# Nanobody design review: septation protein SpoVG

The target is the bacterial septation protein SpoVG.

Target sequence: MHITEVRITLRNDQKLRAFASITLDDCFVVRGLKVIEGSDRKMFVAMPSKKKTDGTYQDIAHPINNECRTILEDAVLTAYRKEKARQHSVVGSG

Starting nanobody, numbered sequentially rather than by an antibody scheme: QVQLVESGGGLVQPGRSLRLSCAASGYPLFKYNTAWYRQAPGKQRELVASINPLDGIKYADSVKGRFTISRDNGKNTVYLQMNSLKPEDTAVYYCNVPSLDYWGQGTQVTVSS

Backbone model:
Amino acid sequence: MHITEVRITLRNDQKLRAFASITLDDCFVVRGLKVIEGSDRKMFVAMPSKKKTDGTYQDIAHPINNECRTILEDAVLTAYRKEKARQHSVVGSG
Amino acid sequence: QVQLVESGGGLVQPGRSLRLSCAASGYPLFKYNTAWYRQAPGKQRELVASINPLDGIKYADSVKGRFTISRDNGKNTVYLQMNSLKPEDTAVYYCNVPSLDYWGQGTQVTVSS
């Protein structure tokens, strides 16, 4: 499984910093990933989720092992930092 | 592999407090929805409290104002502070990560005079 594209939509929020989508093997898209700034200002990625009937949330797509989650998270966070830098460069280039 | 271990249960008198802990190995809990459920003998398992990665919190109506869910990311642990305990809070309490369908083995809380 290869992540072949990551798209970032930046958000102007304290905790929810962006939405993301990933494309797998150039043929399958997962939308609704969230880039979150946690306590201690560490960034992480939450999976798209759906509200259950009991009011809790369950991920509708998620990695099933730590290796896969790390690969996915690193790709999304790398794309997030790149997009944030691109946006900053555009605003600051006046 | 993910393992969830609940602790902190016991026998207490009505009106007293207990603090339950759910410690995880394998995955960082703060990246997932984590929930406390309880099940009394002969009853369905019910949601008690949940916390999501955006720090959104939900409580069952029966425990609002008495129970508090929190977490310590450094210890990879989610807590349930249970104050003003009542006999009807008697149950086995379970920690769960709904997205991964992982359940702990449970910790018994018994509230009786």

Every complex described here is a computed model, and every binding outcome is a prediction drawn from those models, not a measurement.

## Round 1: P53V

P53V, in CDR2, outperforms the starting nanobody in silico. The binder's Pro53 rests against Phe44 and Ala46 on a target strand, and valine keeps both while also reaching the target's Ile36. Its branched side chain probably covers this hydrophobic patch more fully, although the binder's Asn33 loses a hydrogen bond to the backbone of target Tyr57. This variant becomes the working design.

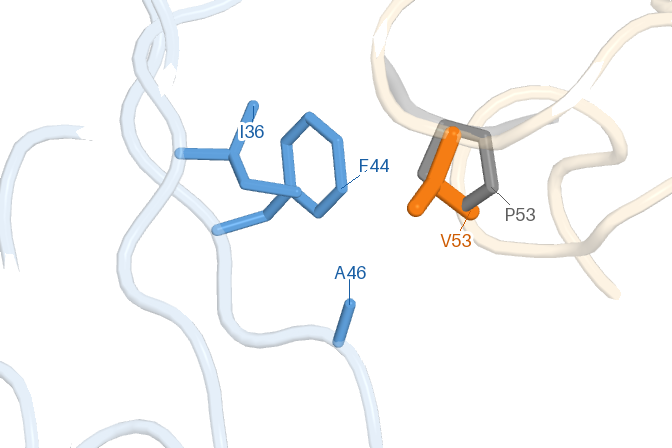
P53V beside target Ile36, Phe44 and Ala46, with the old side chain in gray, the new one in orange and target residues in blue. These views use one predicted model apiece and draw its polar contacts as dashes; the discussion ignores those that don't recur across predictions.

## Round 2: L100I

The predicted effect of L100I, in CDR3, is neutral. Neither leucine nor isoleucine makes lasting contact with the target here, so exchanging the isomers seems to leave the interface unchanged. The working design keeps Leu100.

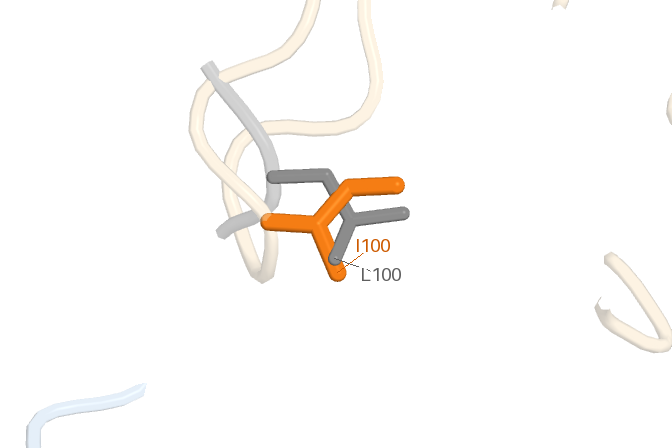
L100I, with no target residue near enough to be drawn.

## Round 3: K58R

K58R, in CDR2, performs on a par with the working design. Lysine only grazes the target's Asp54 and Gly55. Arginine settles against Gly55 but brings its positive charge near target Lys51, and the binder's Tyr27 loses its hydrogen bond to the backbone of target Ile64. These changes may cancel out, and Lys58 stays.

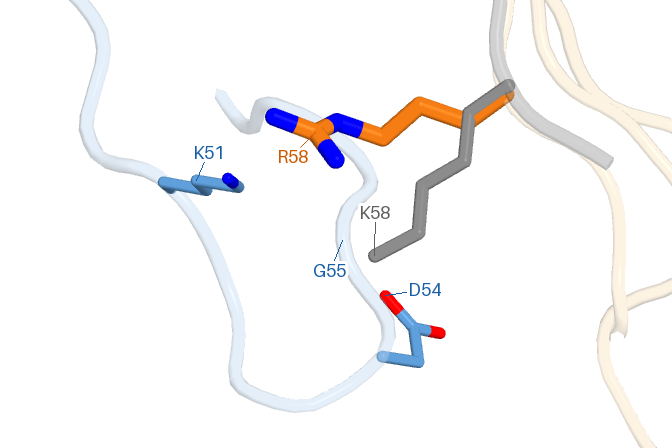
K58R with target Lys51, Asp54 and Gly55.

## Round 4: L54V

With L54V, also in CDR2, the design underperforms in silico. Leu54 lies against the target's Leu16 and Ile36, whereas the valine variant has no reliably modeled binding position. The shorter side chain may be unable to span the gap to these nonpolar partners. Leu54 is retained.

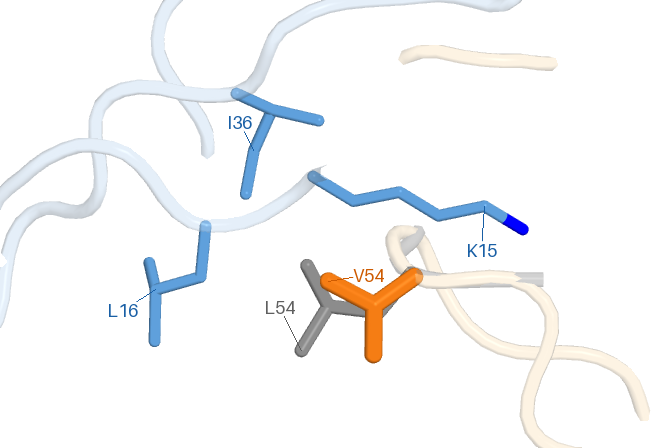
L54V with target Lys15, Leu16 and Ile36.

## Round 5: I57L

I57L leaves the prediction essentially unchanged. This CDR2 position does not consistently engage the target with either side chain, which is probably why the conservative swap matters little. The edit is not carried forward.

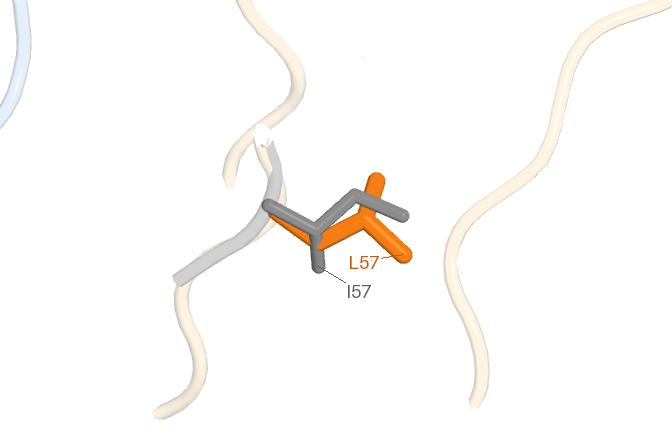
I57L, with no target residue within drawing range.

## Round 6: G26D

The predicted effect of G26D, in CDR1, is negligible. The backbone of Gly26 hydrogen-bonds to Asn66 in a target helix, while aspartate only brushes that residue. The bond from binder Tyr27 to the target's Ile64 backbone also disappears. Neither bond appears decisive, and the working design keeps glycine.

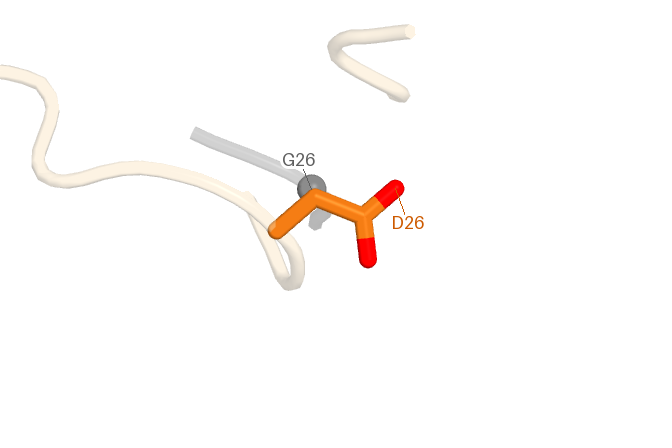
G26D, shown without target residues because none is close enough.

## Round 7: P98H

P98H, in CDR3, matches the working design in silico. Pro98 sits against the target's Gln58 and hydrogen-bonds to it through the backbone. Histidine makes only glancing contact with target Tyr57, Gln58 and Asp59, and the binder's Ser99 loses a hydrogen bond to Asp59. The contacts do not explain why these losses cost so little. Pro98 remains.

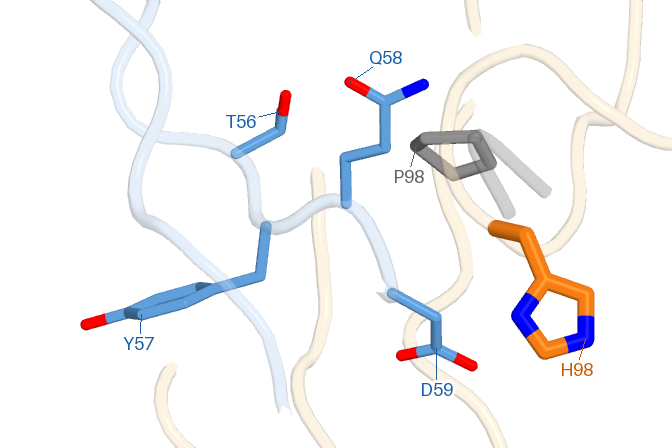
P98H with target Thr56, Tyr57, Gln58 and Asp59.

## Round 8: N52D+I57L

Together, the CDR2 edits N52D+I57L make no appreciable predicted difference. Asn52 skims the target's Tyr57, aspartate has no persistent partner, and binder position 57 stays out of contact. Elsewhere, binder Asn33 regains its bond to the target's Tyr57 backbone while binder Tyr27 loses its bond to Ile64. Both edited sites look peripheral, and neither edit is kept.

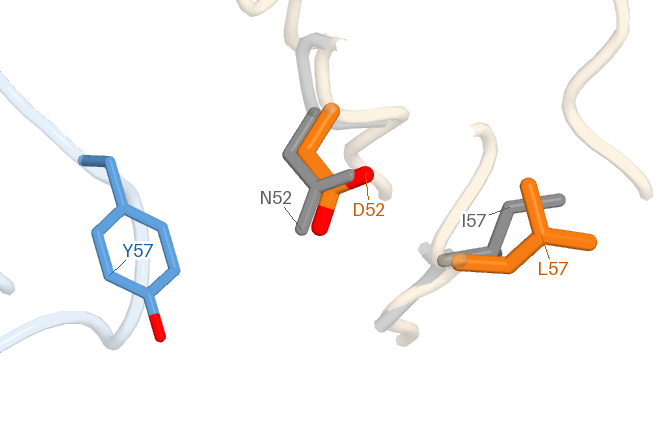
N52D+I57L with target Tyr57.

## Round 9: K31H+V53I

For K31H+V53I, the predicted effect is strongly negative. In CDR1, Lys31 lies against the target's Phe44 and Arg69 and, despite the nearby positive charge of Arg69, forms a salt bridge with target Glu73. Val53 covers the target's Ile36, Phe44 and Ala46. The double variant yields no dependable complex. Histidine could forfeit the salt bridge and isoleucine could crowd the patch, but this round cannot separate the two. Both edits are dropped.

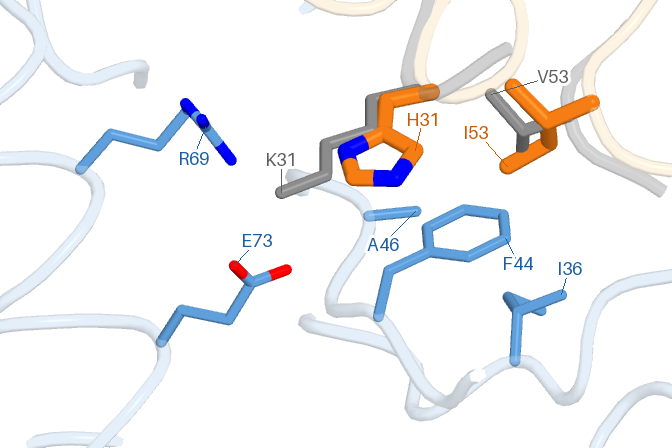
K31H+V53I with target Ile36, Phe44, Ala46, Arg69 and Glu73.

## Round 10: F30D

F30D, in CDR1, underperforms by a wide margin in silico. The binder's Phe30 rests against the target's Phe44, and with aspartate the nanobody cannot be placed with confidence. The likely cause is the exchange of an aromatic contact for a small charged group that is costly to bury on a hydrophobic surface. Phe30 stays.

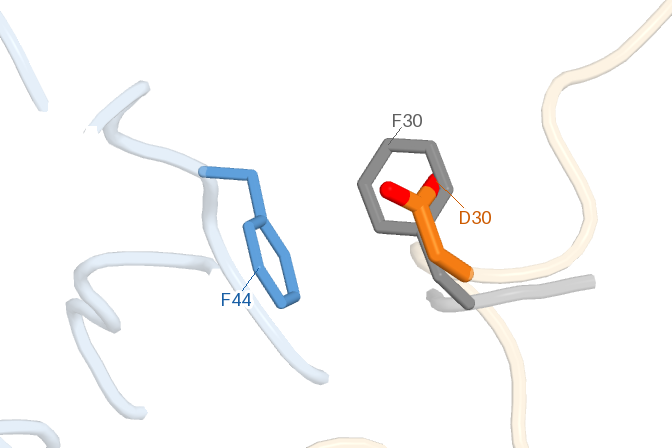
F30D with target Phe44.

## Round 11: K31W+P98D

K31W+P98D falls far below the working design in the predictions, and no trustworthy binding mode emerges. Tryptophan is bulky and cannot reproduce the salt bridge from Lys31 to target Glu73. Aspartate replaces the proline that contacts target Gln58 and may put a negative charge near target Asp59. Either edit could be responsible, and neither is adopted.

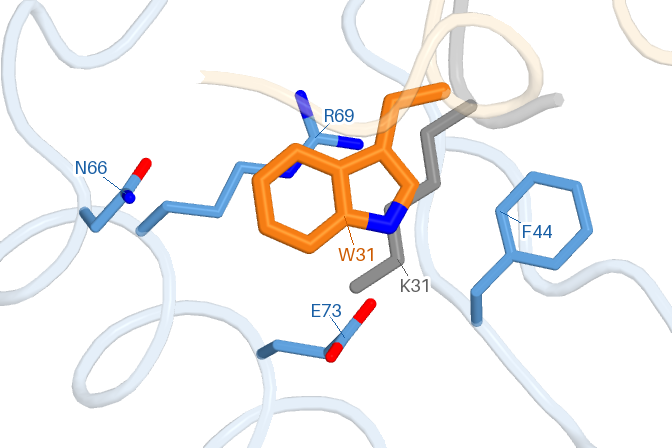
K31W with target Phe44, Asn66, Arg69 and Glu73.

## Round 12: K31H

On its own, K31H has a large negative predicted effect. Again there is no reliable complex, so this edit is enough to account for round 9, and V53I remains unjudged. Lysine offers a long aliphatic stem to the target's Phe44 and a charged tip to Glu73. Histidine, shorter and mostly neutral, probably cannot do both jobs, a limitation that tryptophan would share. Lys31 is retained.

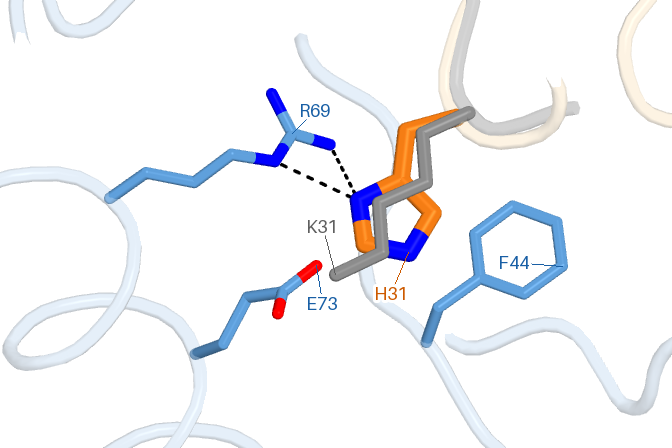
K31H with target Phe44, Arg69 and Glu73.

## Round 13: Y32F+P98V

Y32F+P98V greatly outperforms the working design in silico. In CDR1, Tyr32 hydrogen-bonds to the target's Arg69, whereas phenylalanine, lacking the hydroxyl, lies against that residue. In CDR3, valine gives up the backbone hydrogen bond to target Gln58 but contacts both Gln58 and Thr56.

The surroundings shift too. Binder Ser99 trades its earlier hydrogen bond with target Asp59 for a backbone-to-backbone one, and binder Asn33 recovers its bond to the target's Tyr57 backbone. Binder Tyr27 and Val53 lose their contacts with target Ile64 and Ala46, respectively. A snugger fit along the target strand may explain the gain, but neither edit is tested alone, so the credit is shared. Both enter the working design.

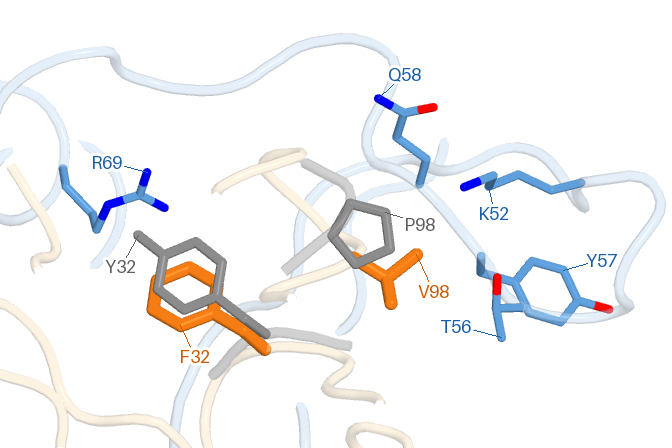
Y32F+P98V with target Lys52, Thr56, Tyr57, Gln58 and Arg69.

## Round 14: K58R

In the new background, the predicted effect of K58R is again neutral. Lys58 now hydrogen-bonds to the backbone of the target's Asp54, and arginine exchanges that bond for contact with target Gly55. The trade appears even, so lysine stays.

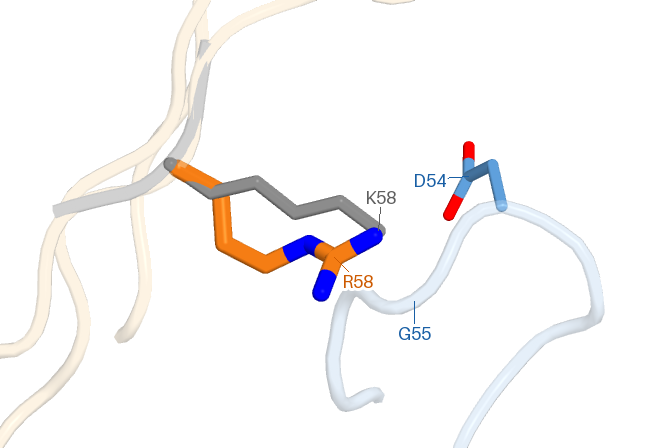
K58R with target Asp54 and Gly55.

## Round 15: V53T

V53T underperforms the working design in silico. Val53 touches the target's Ile36 and Phe44, while threonine keeps only Phe44. Threonine has nearly the same shape, with a hydroxyl in place of a methyl, which suggests that this patch rewards nonpolar contact. As in round 1, the residue that reaches Ile36 fares better. Val53 is kept.

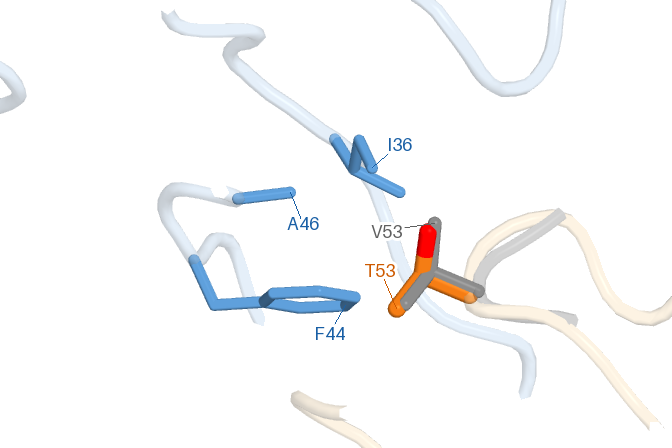
V53T with target Ile36, Phe44 and Ala46.

## Round 16: L100I

This time the predicted effect of L100I is positive. Unlike in round 2, the binder's Leu100 now lies against the target's His62, and isoleucine does the same. The backbone of binder Gln1 also gains a hydrogen bond to target Asn66. The contacts only partly explain the result, but side-chain shape plausibly matters once this position meets the target. An edit that is neutral in one background can therefore help in another. Ile100 is carried forward.

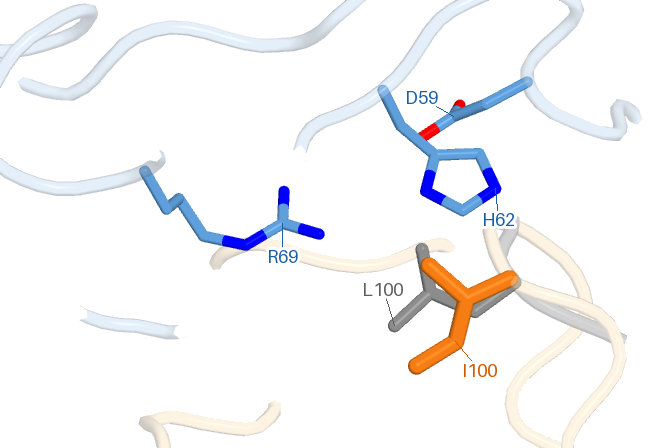
L100I with target Asp59, His62 and Arg69.

## The resulting design

The best design overall carries Y32F+P53V+P98V+L100I. It far outperforms the starting nanobody in silico, and its interface is modeled with confidence.

Final sequence: QVQLVESGGGLVQPGRSLRLSCAASGYPLFKFNTAWYRQAPGKQRELVASINVLDGIKYADSVKGRFTISRDNGKNTVYLQMNSLKPEDTAVYYCNVVSIDYWGQGTQVTVSS

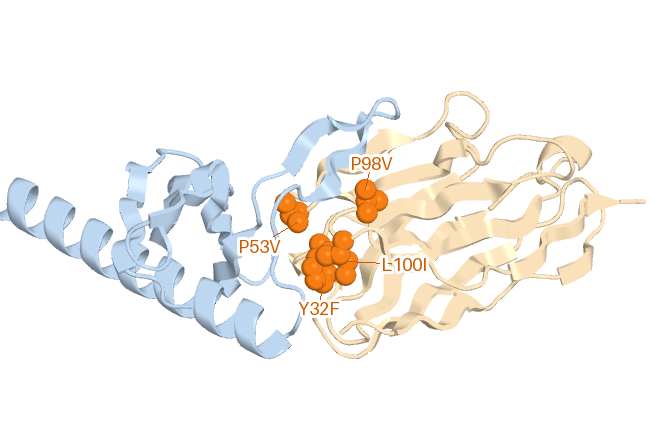
The final complex, with the target in pale blue, the binder in pale orange and the side chains that differ from the start as orange spheres.

## What the predictions favor against SpoVG

The predictions favor nonpolar coverage of the target's Ile36 and Phe44, supplied by an aromatic residue at binder position 30, valine at 53 and the reach of leucine at 54. Beside this patch, they favor lysine at binder position 31, which touches target Phe44 and pairs with Glu73.

They also favor the binder's Phe32 against target Arg69 combined with Val98 against target Thr56 and Gln58. With that pair in place, isoleucine is preferred at binder position 100, next to target His62. The modeled interface further includes binder Asp55 paired with target Lys15, and hydrogen bonds from binder Asn33, Tyr37 and Ser99 to the target's Asp54–Asp59 stretch, although none of these binder residues is edited.

The edits to binder positions 26, 52, 57 and 58 offer no predicted gain. The models argue against a negative charge at binder position 30, a ring in place of Lys31, a polar side chain at 53 and a shorter one at 54.